# Mutating an antibody Fv against a GyrI-like domain

A helical tryptophan is the landmark of this site on the target, a GyrI-like small molecule binding domain-containing protein. Its helical neighbours include tyrosines, a lysine, an aspartate and an arginine.

Target sequence: MTLHTFPKQKYVVFKHFGPSNEIPYTYGELWKVFDRGGYKIKVGMPEIEIVKSNMFGKEETAEYEMEIWLPVQ

Starting Fv: VH: QVQLVQSGAEVKKPGASVKVSCKASGYDDIASFMHWVRQAPGQGLEWMGRIDPLFGFTKYAPRLQDRVTMTRDTSTSTVYMELSSLRSEDTAVYYCARDRYGTIEYWGQGTTVTVSS VL: DVVMTQSPLSLPVTLGQPASISCKSSQSLLDKYGYIELNWFQQRPGQSPRRLIYEASKRSSGVPDRFSGSGSGTDFTLKISRVEAEDVGVYYCMQDYKQEDTFGQGTRLEIK

Folding the sequences together gives this model.
Amino acid sequence: MTLHTFPKQKYVVFKHFGPSNEIPYTYGELWKVFDRGGYKIKVGMPEIEIVKSNMFGKEETAEYEMEIWLPVQ
Amino acid sequence: QVQLVQSGAEVKKPGASVKVSCKASGYDDIASFMHWVRQAPGQGLEWMGRIDPLFGFTKYAPRLQDRVTMTRDTSTSTVYMELSSLRSEDTAVYYCARDRYGTIEYWGQGTTVTVSS
Amino acid sequence: DVVMTQSPLSLPVTLGQPASISCKSSQSLLDKYGYIELNWFQQRPGQSPRRLIYEASKRSSGVPDRFSGSGSGTDFTLKISRVEAEDVGVYYCMQDYKQEDTFGQGTRLEIK
Repeated sequence: MTLHTFPKQKYVVFKHFGPSNEIPYTYGELWKVFDRGGYKIKVGMPEIEIVKSNMFGKEETAEYEMEIWLPVQ
Repeated sequence: QVQLVQSGAEVKKPGASVKVSCKASGYDDIASFMHWVRQAPGQGLEWMGRIDPLFGFTKYAPRLQDRVTMTRDTSTSTVYMELSSLRSEDTAVYYCARDRYGTIEYWGQGTTVTVSS
Repeated sequence: DVVMTQSPLSLPVTLGQPASISCKSSQSLLDKYGYIELNWFQQRPGQSPRRLIYEASKRSSGVPDRFSGSGSGTDFTLKISRVEAEDVGVYYCMQDYKQEDTFGQGTRLEIK
């Protein structure tokens, strides 16, 4: 793991609920919302996925949740 | 304005595969889905599936999921649809289509695929 | 999967008169973000489809205001206030609920 310092950057934050194998479907929903909201993704900035420690070991369960942070222009 | 230009017409025998390309030009919002929709002669529109523009995640119509594959080449702004184990019922015009404002708006010119023995 | 049912399937209309096309879905098209996932397309003879309406009632750019969409839940309507010769073609409703799209059967509009 390397320390990474982010510049000042706007993000749109979405929450995924459900098993981790459904995360691609959640990204599909985000793209539609993104397009409707007029947000444009910031090319060259990574997305961020945040998982709280109380979710470790629950990745395949319906109780799993995590945050997706998408960089926007 | 996005323009979608598809590869040319194909004639195939039953059991073969076909791969149709769709190249986007003009302003291309990489966060928009690309879809494939087909239309058999004299029939309505049938959605085949779509591909996620950024990560390449796919979702296919359940009727076709065993035979359809969609891929993307981001360096050329091109998507591909491959349909295997062709049958005469797969004879159709195949359209690519691009989302705008969360749903399909831009359409390619169509590619005629004829499956005959 | 969501079934989309259009009526009528054939719609002869006198030039200058209104036209109305119904579309019914087998389940509600309201998503968890509050969007109504119902769209209308026009296909003129020999052409690719063209989007007319998205989110049940929003007109796409360049679409004349004589076209309007309405509806809620499972019942949706496309109206043309005054049919013109250029409106001849097939009209499709489409749902894109949960990223799995389905078209209606199409309604053929003709000038009688």

Numbering is sequential along each chain, and antibody residues are marked heavy or light. All structures and outcomes here come from computational prediction, with no assay behind them.

Initially, heavy Phe33 and CDR-H2 surround target Trp31, while acidic light residues pair with target Lys32 and Arg36. Each variant is built on the running best and compared with it, and only improvements carry forward.

## Heavy Y27Q

Heavy Y27Q, in CDR-H1, leaves predicted affinity about the same. The tyrosine hydrogen-bonds to target Lys40, whereas glutamine finds no lasting partner, so that bond seems to contribute little. The starting design remains the running best.

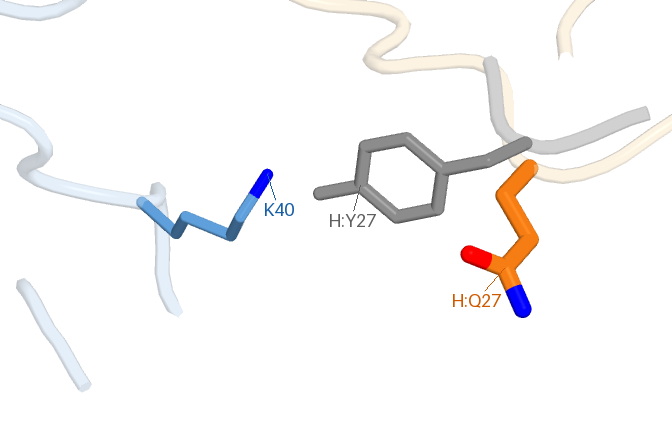
Heavy Y27Q beside target Lys40, with the old side chain gray, the new one orange and the target blue. Each close-up shows one of several predicted models, with close polar atoms joined by dashes; the text counts only contacts that most of the models share.

## Heavy F55P

With heavy F55P in CDR-H2, the Fv is predicted to bind better. Phenylalanine lies against target Tyr27, Trp31 and Glu47, and proline keeps only Tyr27. However, the backbone of heavy Leu54 now hydrogen-bonds to target Trp31 in place of heavy Asp52. Heavy Ser32 also meets target Asp35, while light Lys98 leaves target Tyr25.

Proline restricts the backbone and may favor a loop shape that suits the tryptophan. This variant becomes the running best.

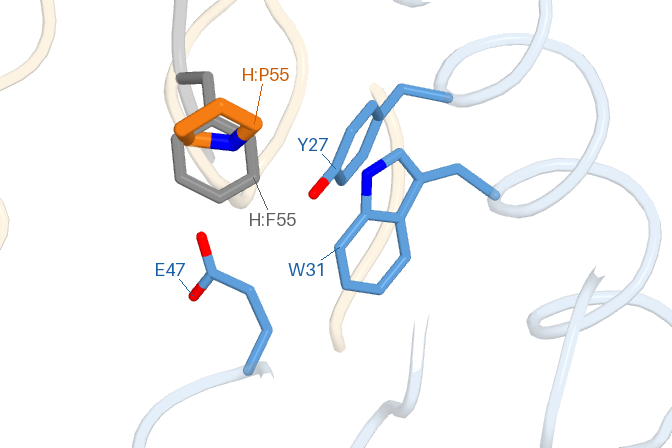
Heavy F55P with target Tyr27, Trp31 and Glu47.

## Light Y33K and E37D

Combining light Y33K and E37D in CDR-L1 makes predicted affinity much lower. Light Tyr33 only grazes target Glu29, and lysine holds no contact. Light Glu37 forms salt bridges with target Lys32 and Arg36, but the shorter aspartate reaches only Arg36. Target Lys32 also loses its hydrogen bond to the heavy Gly102 backbone. Lost reach is a plausible cause, though neither mutation is tested alone.

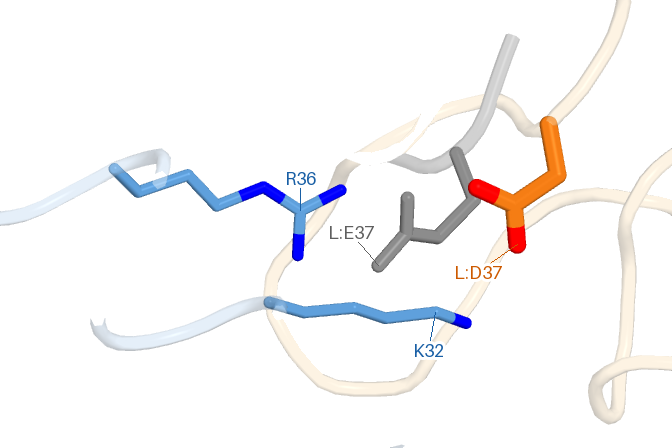
Light E37D with target Lys32 and Arg36.

## Heavy F33G and F57W

The predicted effect of heavy F33G in CDR-H1 plus F57W in CDR-H2 is strongly negative. Beforehand, heavy Phe33 covers target Gly28, Trp31 and Lys32, and heavy Phe57 rests on target Pro24 and Tyr27. Afterwards, the Fv cannot be placed reliably, so there are no new contacts to interpret. Removing a central ring could leave a cavity, and the larger tryptophan might also fit poorly.

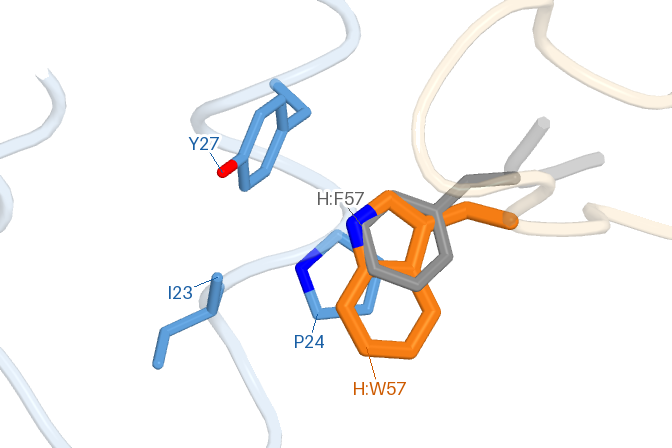
Heavy F57W with target Ile23, Pro24 and Tyr27.

## Heavy I30E and D52I

Heavy I30E in CDR-H1 and D52I in CDR-H2 give a variant that is predicted to bind worse. Heavy Ile30 brushes target Asp35 and Lys40, while glutamate settles on neither. At heavy 52, aspartate sits against target Trp31, but isoleucine contacts Tyr27 and Gly28 instead. Heavy Ala31 and Ser32 lose their packing on target Ile41 and Asp35, respectively. Either mutation could be unsettling the loops.

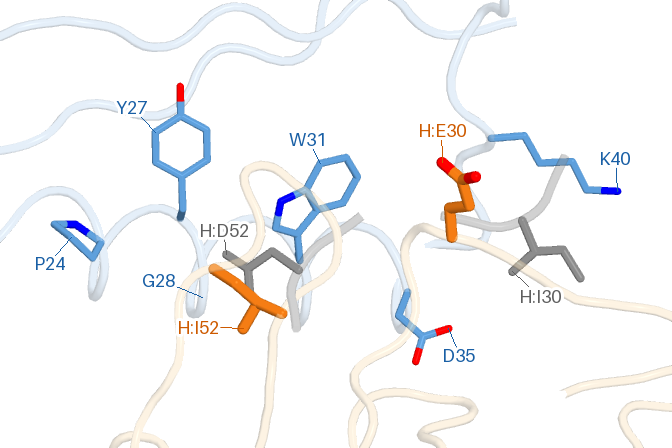
Heavy D52I and I30E with target Pro24, Tyr27, Gly28, Trp31, Asp35 and Lys40.

## Heavy D29S

The modelled interface deteriorates with heavy D29S. In the running best, this CDR-H1 aspartate forms a salt bridge with target Lys40, which neutral serine cannot replace. Heavy Ala31 and Asp52 also come away from target Trp31. New contacts, including heavy Ile30 against target Ile41, apparently fail to compensate.

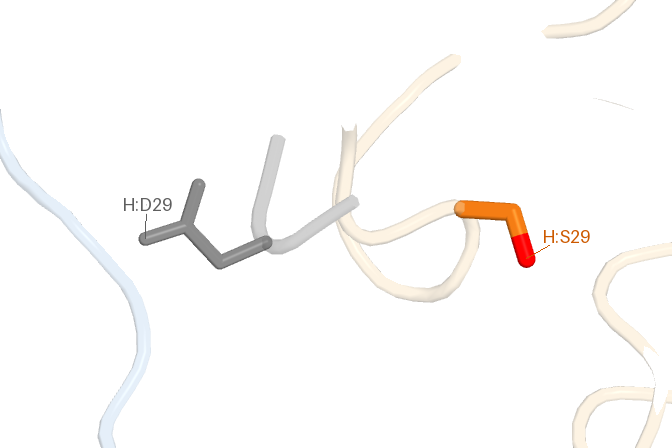
Heavy D29S, with the old binder superimposed on the new pose.

## Light D96L

Light D96L, in CDR-L3, is predicted to bind far worse. The aspartate pairs with target Lys32, and with leucine there is no dependable binding pose. Leucine has a similar branched shape but no charge, suggesting that the lysine needs an acidic partner here.

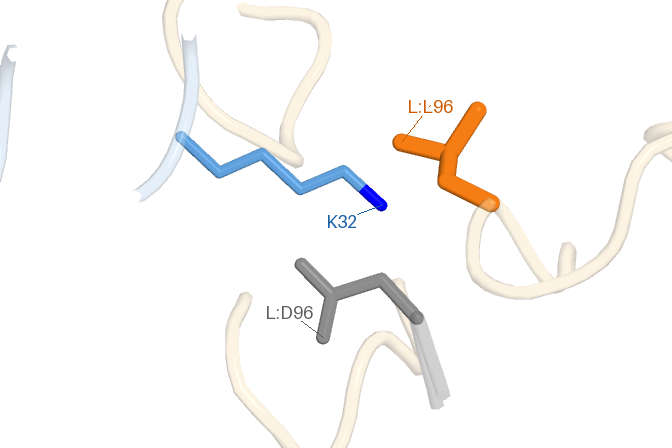
Light D96L with target Lys32.

## Heavy F33E and D99G

Predicted affinity is much lower with heavy F33E and the CDR-H3 mutation D99G. Glutamate keeps none of the ring's packing on target Gly28, Trp31 and Lys32. Heavy Asp99 sits near the like-charged target Asp35, and glycine makes no stable contact.

Removing that repulsion might help, but glycine may also loosen the loop, and heavy Gly102 does lose its backbone bond to target Lys32. Both variants lacking heavy Phe33 fare badly, which implicates the ring without isolating it.

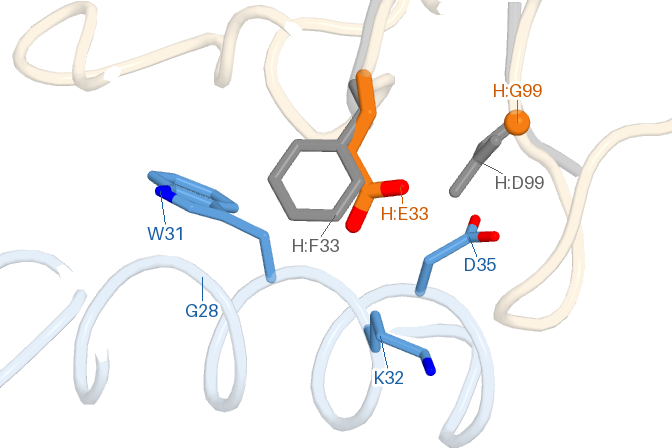
Heavy F33E and D99G with target Gly28, Trp31, Lys32 and Asp35.

## Heavy A31G and Y101N

When heavy A31G in CDR-H1 joins Y101N in CDR-H3, the modelled interface improves. Alanine presses against target Trp31 and Ile41, while glycine only skims those residues, Phe34 and Asp35. Heavy 101 hydrogen-bonds to target Asp35 through its backbone with either side chain. These contacts do not explain the gain or show which mutation supplies it. Both enter the running best.

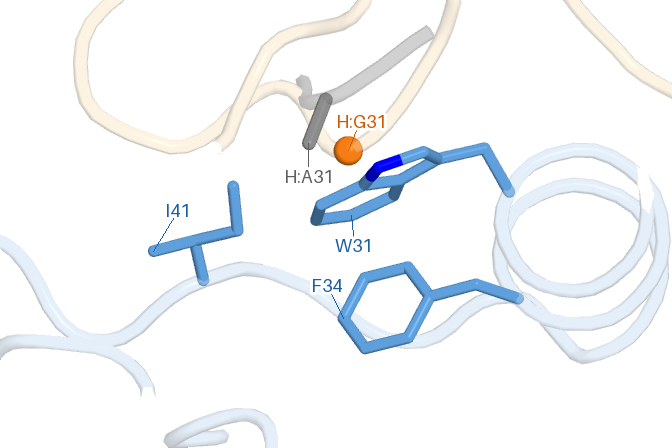
Heavy A31G with target Trp31, Phe34 and Ile41.

## Heavy D28P and N101Y

Heavy D28P in CDR-H1, together with the reversion N101Y, has a negative predicted effect. Heavy Asp28 touches target Val43 and proline does not, while heavy 101 keeps its backbone bond to target Asp35. Heavy Asp29 loses its packing on target Lys40 and its backbone pairing with Ile41, and the heavy Arg100 backbone releases target Asp35. Proline may distort CDR-H1, although the reversion could contribute too.

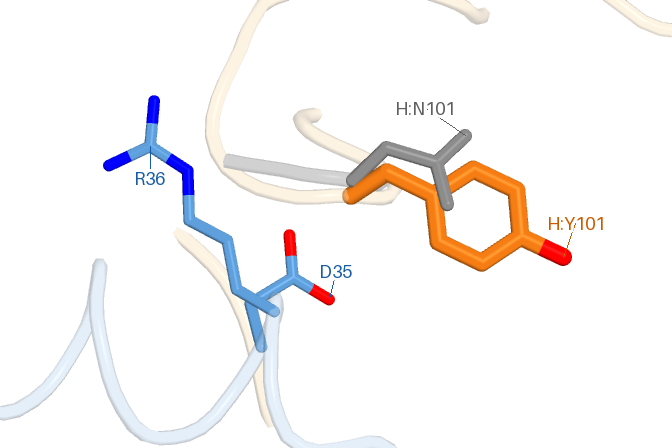
Heavy N101Y with target Asp35 and Arg36.

## Heavy D29F and P55L

The variant carrying heavy D29F and P55L is predicted to bind much worse. Phenylalanine gives up the aspartate's hold on target Lys40 and Ile41. Leucine still contacts target Tyr27, but the hydrogen bond to target Trp31 switches from the heavy Leu54 backbone back to heavy Asp52. That reversal supports the idea that proline shapes CDR-H2, though this pair cannot tell us what losing it costs.

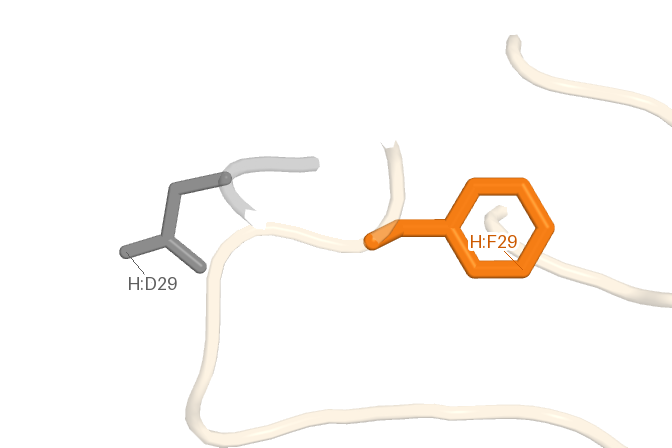
Heavy D29F, with the old binder overlaid on the new pose.

## Heavy I30L and F57Y

Predicted affinity is higher with heavy I30L and F57Y. Isoleucine is only marginally in touch with target Ile41, whereas leucine, branching farther from the backbone, lies against Lys40. Heavy Tyr27 gains contact with target Val43, and heavy Tyr57 preserves the ring packing on target Pro24 and Tyr27. A better-seated CDR-H1 is a reasonable inference, but the added hydroxyl may matter as well. The pair is carried into the running best.

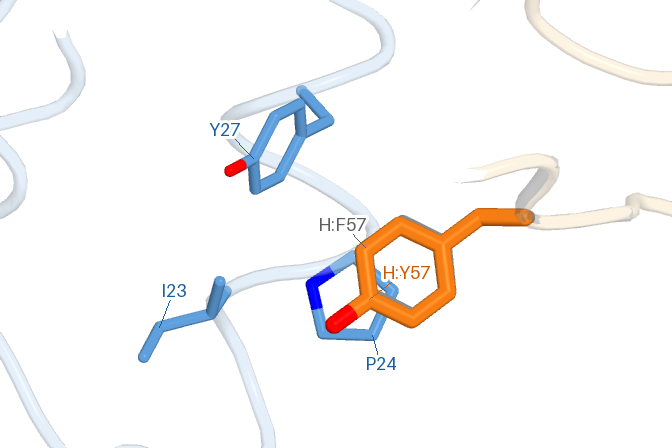
Heavy F57Y with target Ile23, Pro24 and Tyr27.

## Heavy L30S

On its own, heavy L30S lowers predicted affinity. Serine loses leucine's packing on target Lys40 and makes only glancing contact with target Tyr39 and Ile41. The salt bridge between heavy Arg100 and target Asp35 also disappears. Lysine has a long hydrocarbon stem, which probably suits a nonpolar neighbour, consistent with the earlier variant containing heavy I30E.

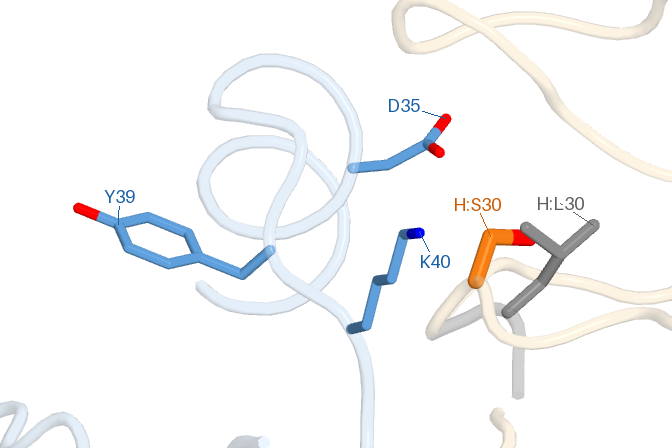
Heavy L30S with target Asp35, Tyr39 and Lys40.

## Heavy D29F

With heavy D29F alone, the modelled interface deteriorates sharply. By now the aspartate lies against target Lys40 and forms a salt bridge with it, pairs backbone to backbone with target Ile41, and hydrogen-bonds to target Gln73. The phenylalanine variant yields no trustworthy pose. Since serine is also unfavorable, charge likely matters, and bulk may add a further penalty.

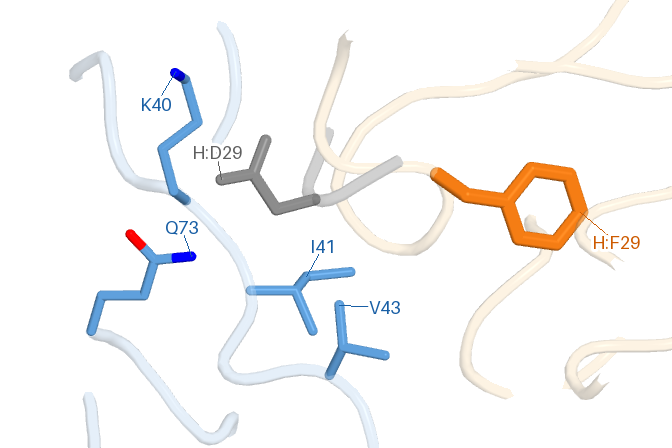
Heavy D29F superimposed on the earlier design's pose, with target Lys40, Ile41, Val43 and Gln73.

## Heavy L54F and Y57T

For heavy L54F with Y57T, both in CDR-H2, the predicted effect is negative. Phenylalanine retains the backbone bond to target Trp31 but trades leucine's packing there for target Tyr27 and Glu47. Threonine keeps target Pro24 and loses Tyr27, perhaps because it lacks the ring's reach. Farther away, heavy Tyr27 leaves target Val43 and heavy Asp29 loses target Gln73. Either mutation may be responsible.

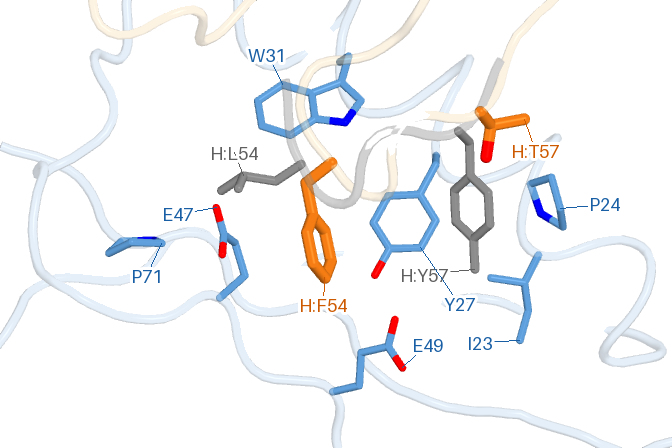
Heavy L54F and Y57T with target residues including Pro24, Tyr27, Trp31 and Glu47.

## Heavy I30L, A31G, F55P, F57Y and Y101N together

The overall best carries these heavy mutations with an unchanged light chain. It is predicted to bind far better than the start, and its interface is modelled with confidence.

Final Fv: VH: QVQLVQSGAEVKKPGASVKVSCKASGYDDLGSFMHWVRQAPGQGLEWMGRIDPLPGYTKYAPRLQDRVTMTRDTSTSTVYMELSSLRSEDTAVYYCARDRNGTIEYWGQGTTVTVSS VL: DVVMTQSPLSLPVTLGQPASISCKSSQSLLDKYGYIELNWFQQRPGQSPRRLIYEASKRSSGVPDRFSGSGSGTDFTLKISRVEAEDVGVYYCMQDYKQEDTFGQGTRLEIK

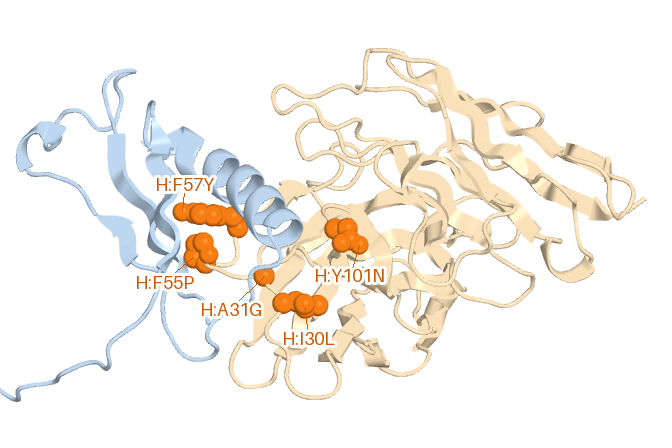
The final complex, with the target pale blue, the binder pale orange and side chains that differ from the start as orange spheres.

Around target Trp31 and Tyr27, the predictions favor proline at heavy 55. On the weaker evidence of paired mutations, they also favor heavy Phe33, Asp52 and Leu54, plus tyrosine or phenylalanine at heavy 57. Heavy Gly31 and Asn101 are supported only as a pair, with the CDR-H3 backbone holding target Asp35.

The target's basic residues appear to want acids: heavy Asp29 for target Lys40, light Asp96 for target Lys32, and probably the full length of light Glu37 to span target Lys32 and Arg36. Nonpolar heavy Leu30 is also favored beside target Lys40.

To preserve predicted affinity, avoid neutralizing or shortening those acids, putting a polar residue at heavy 30, or removing the rings at heavy 33 and 57.